The starting design is an antibody Fv modelled against a bacterial HTH cro/C1-type domain-containing protein. Residues are numbered sequentially along each chain, not by an antibody convention.

Target: MRKLRKFKEVLREDLKNPLEAKAYLEVALENYEEDNDTEAFLMALRDVAEAQGGISKLAQRTHLNRQNLYRALSNRGNPKLDTIGIILHGLGFKLSIQTLNQSNVHANH

Starting design: VH: QVQLKESGPGLVAPSQSLSITCTVSGFSVQYSQIHWVRQPPGKGLEWLGVIFFRGRIEYNSALMSRLSINRDNSKSQVFLKLNSLQTDDTAIYYCARSNFSRGRGFHYWGQGTLVTVSA VL: DIQMTQSPASLSASVGETVTITCRASENIENYFAWYQHKQGKSPQLLVYNADTLAEGVPSRFSGSGSGTQFSLKINSLQPEDFGSYYCQHFLTFSITFGGGTKLEIK

This is the structural model for those sequences.
């Protein structure tokens, strides 16, 4: 019998799937729309980066300085928009715009 | 606005099963983490399990042989089933949504539904 | 699994007093920790998350502190609406556990 694994370890396995990672980041953005919590969104980006081999590998793909990338995704980071765009591209995603009529996901109807 | 509401059977006999439905609105159930928690009379809160955005399910290890959690995304519903009921399964049952951040706890709760298991 | 040991189990206090409730985790849970208030007939209400951050709408007389294995909830200048039960909780693993609860009663 194996002991129950830490949430972070299980999450890393799940986020290796790109559809899971996309859904995870979408939920993180929905939460951000509700509470404006930048730290929580940066945590979601870190979680996806860790599933893809970590900050060092992301820095290689994006050609960003490793120390700057680590700082940008830290719990006190405040990356600029161009940095967020570069990070998302390195993770396999891009920014897009939705109208407020479509961005709300409702339980049925 | 985020809302959750439990609907359960009220009174159930021992050895049978209970089924509780959590109906949600104001968010996408398929991208959410929905937890089940119960409180027996005069006792504390007991976590029962969770279903994640991809449908991964985790259970309280003490109850996992009798529990199942399922989800119907098209109806915005999460279901709890507990088999082989005993009288000590009498409790108020809650569904709750955790925020995406792992350190945020259960911010949104349903009103709870009392299930009494009695011969 | 991670045990959450909460103390005291019950506490009597008067309006205007300051009380402290503590919770100990059986292993390091970092700051994956929350406090809830639970009044009879109502749903639990999140008070504090990330160990020290007040949830939206919670009065500033509440404060949380701690990290690792030791956590506290402090309630300054108790008000009549503060009486009820309080629970701690961890989120480090999927086997989520609550503390045993503290019943705060008016004296």
């Amino acid at each position: 019998m194996r002991k129950l694994r830490k949430f972070k370890e299980v999450l890393r396995e799940d986020l290796k799937n790109p559809l899971e990672a996309k859904a995870y980041l979408e939920v993180a953005l929905e939460n951000y729309e509700e509470d404006n919590d930048t730290e929580a969104f940066l945590m979601a980006l870190r979680d996806v980066a860790e599933a893809q081999g970590g900050i060092s590998k992301l820095a290689q793909r994006t050609h960003l300085n490793r120390q700057n990338l680590y700082r940008a995704l830290s719990n006190r980071g405040n990356p600029k928009l161009d940095t967020i765009g570069i990070i998302l591209h390195g993770l396999g995603f891009k920014l897009s715009i939705q109208t407020l009529n479509q961005s709300n996901v409702h339980a049925n109807h | 606005q985020v809302q959750l509401k439990e609907s359960g059977p009220g009174l159930v006999a021992p050895s049978q099963s209970l089924s509780i439905t959590c109906t949600v609105s104001g968010f996408s159930v398929q991208y959410s983490q929905i937890h089940w928690v119960r409180q027996p009379p005069g006792k504390g809160l007991e976590w029962l399990g969770v279903i994640f955005f991809r449908g991964r399910i985790e259970y309280n290890s003490a109850l996992m042989s009798r529990l199942s959690i399922n989800r119907d995304n098209s109806k915005s519903q999460v279901f709890l089933k507990l088999n082989s009921l005993q009288t000590d399964d009498t409790a108020i049952y809650y569904c709750a949504r955790s925020n995406f951040s792992r350190g945020r706890g259960f911010h949104y709760w349903g009103q709870g539904t009392l299930v009494t298991v009695s011969a | 699994d991670i045990q959450m040991t909460q103390s005291p189990a019950s506490l009597s206090a008067s309006v205007g007093e300051t009380v402290t409730i503590t919770c100990r985790a059986s292993e390091n849970i970092e700051n994956y920790f929350a406090w809830y208030q639970h009044k009879q007939g109502k749903s639990p209400q999140l008070l504090v998350y990330n160990a020290d951050t007040l949830a939206e709408g919670v009065p500033s007389r509440f404060s949380g502190s701690g990290s690792g294995t030791q956590f506290s909830l402090k309630i300054n200048s108790l008000q009549p609406e503060d009486f009820g039960s309080y629970y701690c909780q961890h989120f480090l693993t999927f086997s989520i556990t609550f503390g045993g609860g503290t019943k705060l009663e008016i004296k």

Light CDR-L3 lies along the target's N-terminal stretch, where light L92 forms a backbone hydrogen bond with target F7. Light F94, heavy F52 and heavy R102 pack around that phenylalanine, while heavy Y31, F53 and F100 cover the helical face bearing target A23, Y24 and V27. Heavy-chain arginines pair with target D14, E20, E34, D37 and D47.

All structures and outcomes here come from computation, and no affinity has been measured. Each step mutates the template, the best design up to that point.

## Step 1

We begin with light F94->E, which leaves predicted binding about the same. The CDR-L3 glutamate loses packing on target F7 but still meets V10 and gains a backbone hydrogen bond with R5. Heavy E58 gains a salt bridge to target R2 as heavy R56 loses its bridge to D14. These exchanges may cancel, and the template stands.

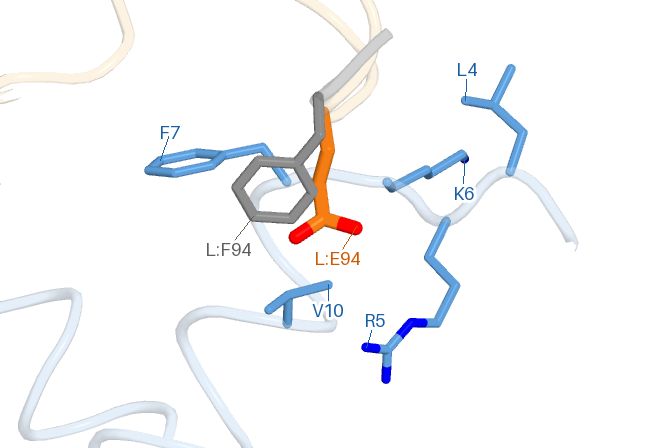
Light F94->E beside target R5, F7 and V10, with the old side chain gray, the new one orange and target residues blue. Throughout, dashed lines are the polar contacts of just the one model drawn; the text counts only contacts that most of the models share.

## Step 2

Carrying heavy F53->Y, R56->Y and N99->D, the binder is greatly impaired in predicted binding. It cannot be placed reliably, so the new contacts are unknown. In CDR-H2, heavy F53 packs on target E20, A23 and Y24, and heavy R56 pairs with D14; heavy N99 is peripheral. Adding a hydroxyl to that packing or removing the charge could be costly, but neither is isolated. All three are discarded.

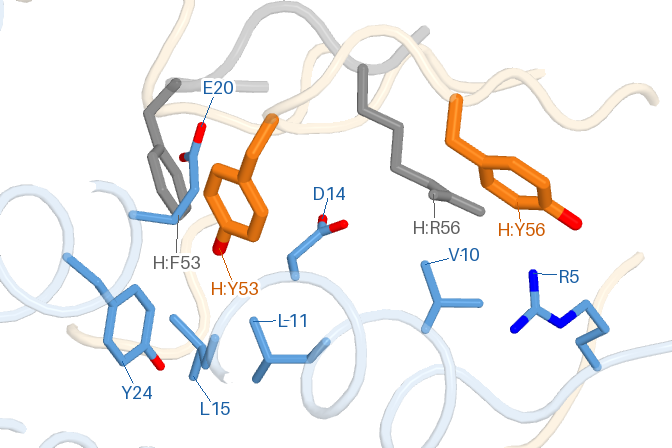
Heavy F53->Y and R56->Y with target V10, D14, E20 and Y24.

## Step 3

Light T93->V appears to hurt modelled binding and is dropped. Threonine in this CDR-L3 position packs on target K6, whereas valine also reaches L4 and R5, and light F94 gains a backbone hydrogen bond with target R5. The contacts do not explain the decline.

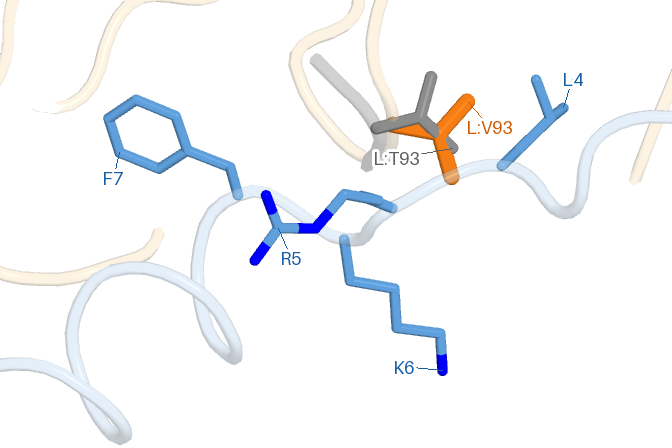
Light T93->V along target L4 to F7, with the old binder superposed on the new pose.

## Step 4

The predictions suggest that heavy Y31->H, heavy F100->M and light F94->A together scarcely affect recognition. The CDR-H1 histidine keeps target V27 and trades packing on A23 for a hydrogen bond to E30. Methionine covers target Y24 and V27 as phenylalanine does, while alanine gives up F7 and V10. Gains and losses may offset, and the template is unchanged.

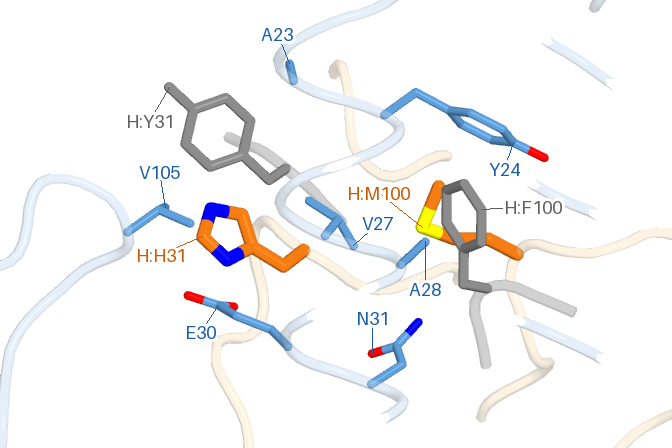
Heavy F100->M and Y31->H near target Y24, V27 and E30.

## Step 5

The mutations are heavy Y31->S, S101->V and G103->P, and the predicted hold is tighter. Serine keeps target V27 and hydrogen-bonds to E30. In CDR-H3, valine packs on target Y24, V27 and A28, replacing a serine that only grazes A40 and M43, and proline adds contact with F7. Greater nonpolar coverage plausibly outweighs the lost hydrogen bond from heavy R97 to target N31. All three enter the template, with credit shared.

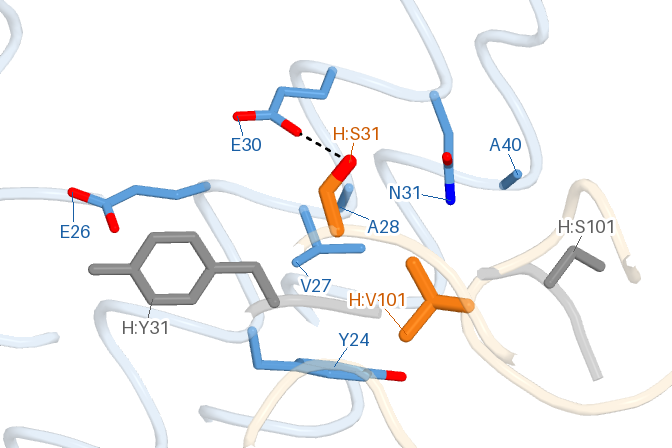
Heavy S101->V and Y31->S against target Y24, V27, A28 and E30.

## Step 6

The heavy F53->I, F100->L and V101->S substitutions reduce predicted affinity. Isoleucine retains target Y24 but not A23 or V27. Leucine abandons target A40 and M43, where heavy F100 sits in this template, and serine loses the valine's packing. Although heavy Q33 gains target F7, the helices are less well covered, a likely reason for the decline. None is kept.

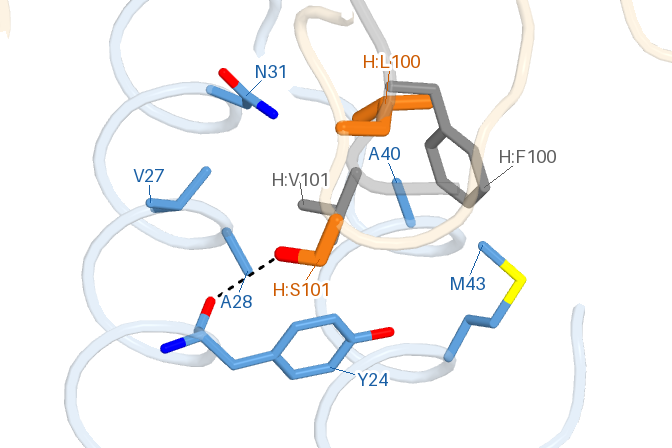
Heavy V101->S and F100->L near target Y24, V27, A40 and M43.

## Step 7

Next comes heavy Q33->H, which helps predicted binding and joins the template. The CDR-H1 glutamine has no persistent contact, whereas histidine packs on target F7, perhaps because a flat ring complements the phenylalanine. Heavy F100 also gains target V27, and heavy V101 gains M43.

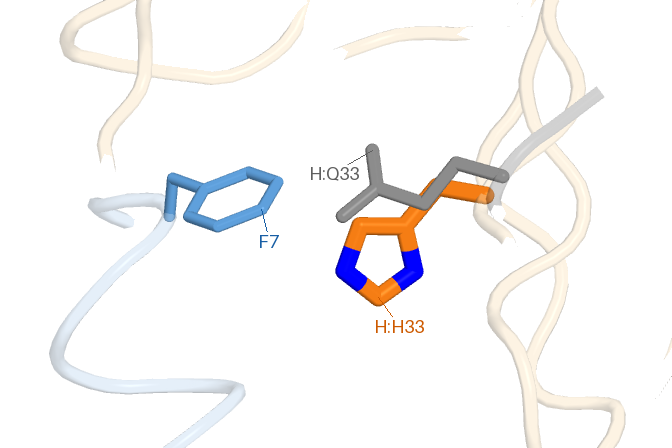
Heavy Q33->H beside target F7.

## Step 8

With heavy F52->Y, modelled binding falls below the template's, and the mutation is discarded. Either CDR-H2 ring packs on target F7, but target R5 loses its salt bridge with heavy E58 and its backbone hydrogen bond with light F94. The added hydroxyl may fit poorly and displace this stretch of the target.

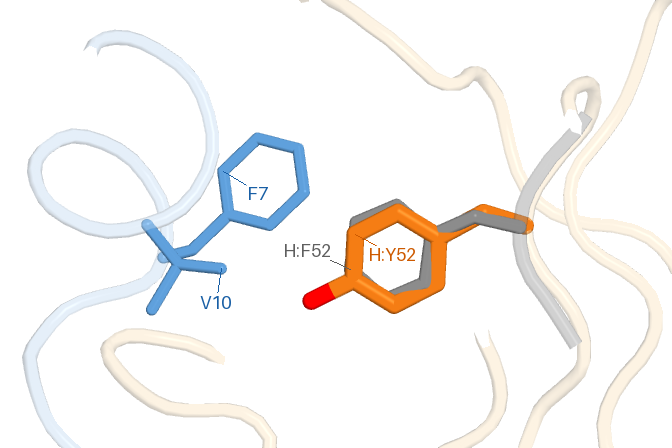
Heavy F52->Y beside target F7 and V10.

## Step 9

Heavy S31->A, light E27->D and light F94->D seem to hurt predicted binding severely. Alanine only brushes target V27, and shortening light E27 in CDR-L1 removes a marginal contact with L4. Light D94 keeps target F7 but loses V10 and the backbone bond to R5. Heavy R56 and light T93 also lose packing. The damage may be cumulative, and the set is rejected.

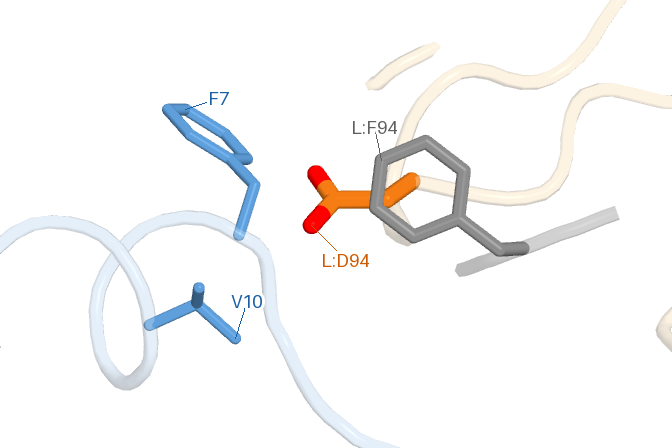
Light F94->D near target F7 and V10, with the old binder superposed on the new pose.

## Step 10

The models indicate that heavy R102->K, heavy P103->G and light L92->F hinder recognition. Lysine loses the arginine's salt bridge to target E39, and heavy V101 loses a backbone hydrogen bond to K8. Light F92 repeats the leucine's contacts, and neither residue at heavy 103 holds a contact. A new bridge from light E30 to target K8 apparently fails to compensate, so the template stays.

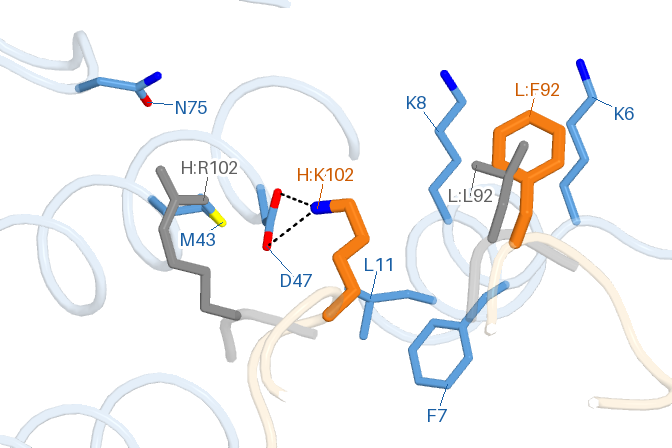
Heavy R102->K and light L92->F with target K6, F7 and M43.

## Step 11

The mutation is light F94->S, and the predicted hold is much looser. Serine forfeits packing on target F7 and V10 and the backbone bond to R5, while light I2 and T93 lose target L4 and K6. It is not retained. Since the starting design tolerates glutamate and, among other mutations, alanine here, reliance on this side chain probably depends on the template.

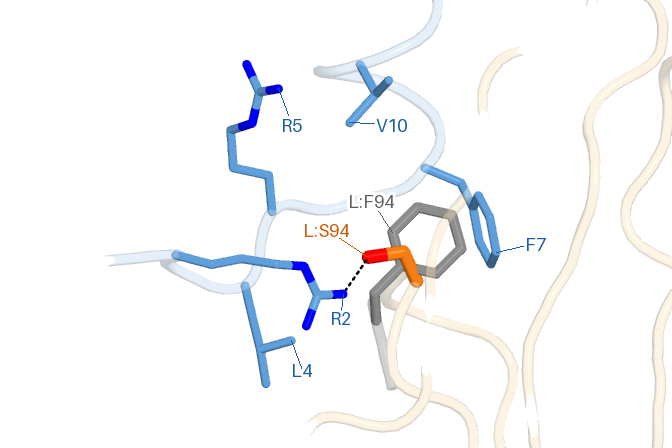
Light F94->S near target R2, R5, F7 and V10.

## Step 12

The heavy F52->L substitution sharply reduces predicted affinity and is dropped. Leucine hardly reaches target F7, and heavy V101 and R102 lose their bonds to target K8 and E39. Taken with the tyrosine result, this suggests a site closely fitted to an unsubstituted phenyl ring.

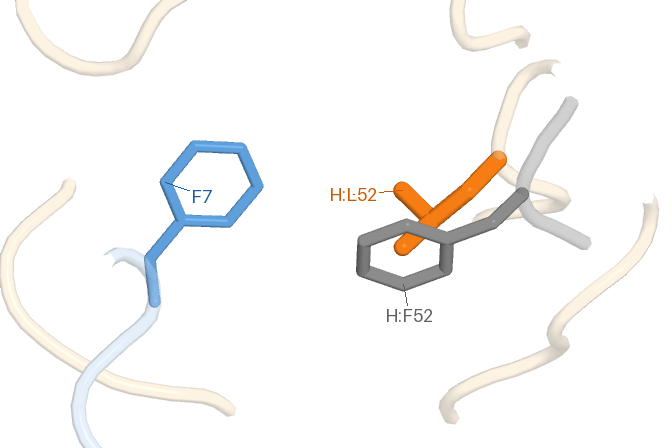
Heavy F52->L beside target F7.

## Step 13

We turn to heavy E58->Y, F100->W and R102->V, which hurt predicted binding. Tryptophan keeps target Y24 and exchanges V27 for A28 and N31. Tyrosine and valine make only glancing contacts and remove the salt bridges to target R5 and E39, respectively. Lost charge pairing is a plausible cause, though not isolated. The template stands.

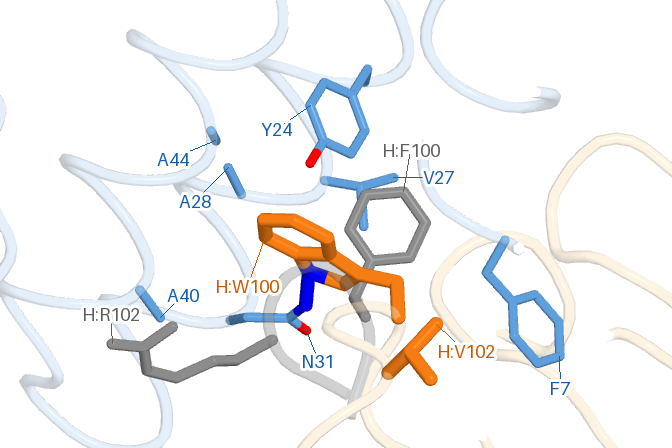
Heavy F100->W and R102->V with target F7, Y24, A28 and N31.

## Step 14

Carrying light F94->V, the binder improves in predicted binding and becomes the template. Valine preserves packing on target F7 and V10 and the backbone bond to R5, while light T93 loses target K6. The contacts show no gain, but a compact, β-branched residue may suit this backbone pairing.

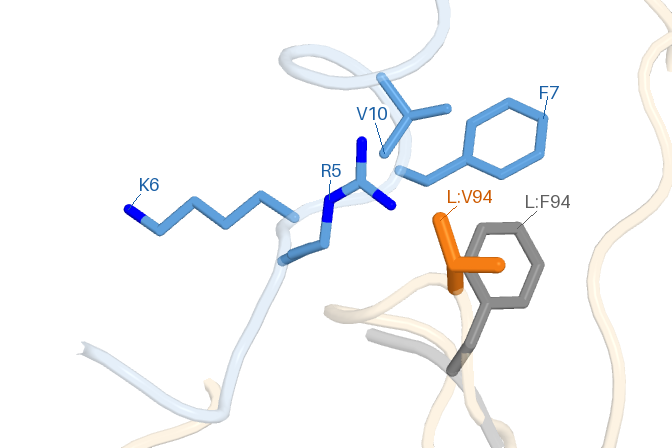
Light F94->V with target R5, F7 and V10.

## Step 15

Light L92->F, now alone, appears to weaken modelled binding and is discarded. Packing on target K6 and the backbone bond to F7 persist, but heavy F52 loses target L11 and heavy E58 loses its bridge to R5. The larger ring may shift the target, at a cost exceeding the relief of separating heavy R56 from the like-charged target R5.

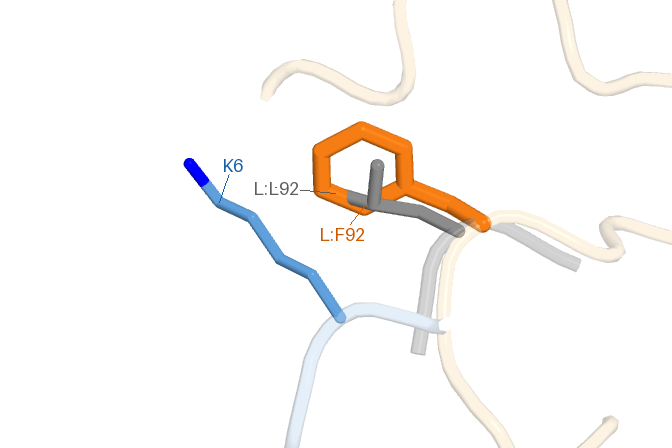
Light L92->F beside target K6.

## Step 16

The predictions suggest that heavy S32->A, N99->D and R102->K enhance recognition, and all are carried forward. Lysine matches the arginine, bridging to target D37 and E39 and packing on A40 and M43. The other two positions lack lasting target contacts before or after. Heavy H35 and light I96 replace heavy H33 against target F7, and heavy E58 gains V10, so the benefit may be indirect. Evidently heavy D99 and K102, each part of an earlier unfavorable set, can be accommodated.

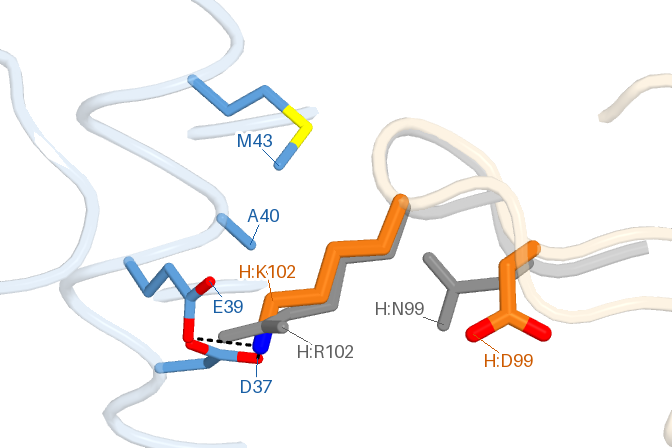
Heavy R102->K and N99->D with target D37, E39, A40 and M43.

## Step 17

The mutations are heavy Y59->N, light L92->N and light V94->I, and the predicted hold is essentially unchanged. Heavy 59 stays out of contact, light N92 adds a hydrogen bond to target K6, and isoleucine reaches V10. Both backbone bonds survive, while heavy H33 replaces light I96 on target F7. The added contacts bring no clear benefit, and the template stands.

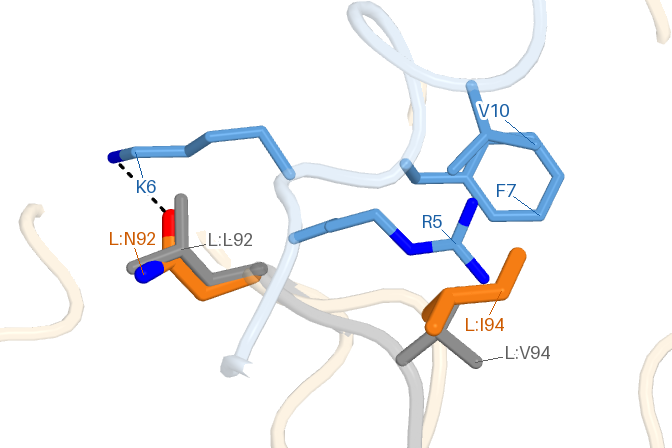
Light V94->I and L92->N along target R5, K6, F7 and V10.

## What the predictions favor

The best design is that of step 16, with a confidently modelled interface and far better predicted binding than the start. It carries heavy Y31->S, S32->A, Q33->H, N99->D, S101->V, R102->K and G103->P, with light F94->V.

Final design: VH: QVQLKESGPGLVAPSQSLSITCTVSGFSVQSAHIHWVRQPPGKGLEWLGVIFFRGRIEYNSALMSRLSINRDNSKSQVFLKLNSLQTDDTAIYYCARSDFVKPRGFHYWGQGTLVTVSA VL: DIQMTQSPASLSASVGETVTITCRASENIENYFAWYQHKQGKSPQLLVYNADTLAEGVPSRFSGSGSGTQFSLKINSLQPEDFGSYYCQHFLTVSITFGGGTKLEIK

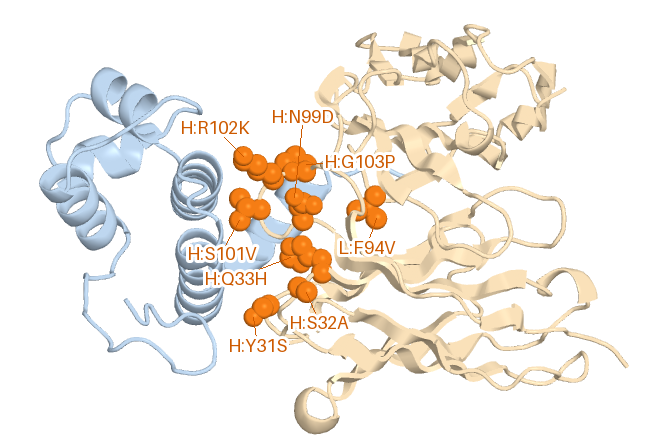
The final complex, with the target pale blue, the binder pale orange and side chains differing from the start as orange spheres.

The predictions favor enclosing target F7 with phenylalanine at heavy 52, histidines at heavy 33 or 35, and a branched aliphatic residue at light 94. Light 92 and 94 should preserve backbone pairing with target F7 and R5. The helical surface around target Y24, V27 and M43 suits nonpolar heavy F53, F100 and V101, with serine at heavy 31 alongside. Around this core, the favored design pairs positive heavy 54, 56 and 102 with target E20, E13/D14 and D37/E39, and negative heavy 58 and light 30 with target R5 and K6.

Mutations to avoid, on these predictions, are tyrosine or leucine at heavy 52, phenylalanine at light 92, valine at light 93 and serine at light 94. Combinations that thin the helical packing or remove salt bridges are also disfavored, although their individual contributions remain unresolved.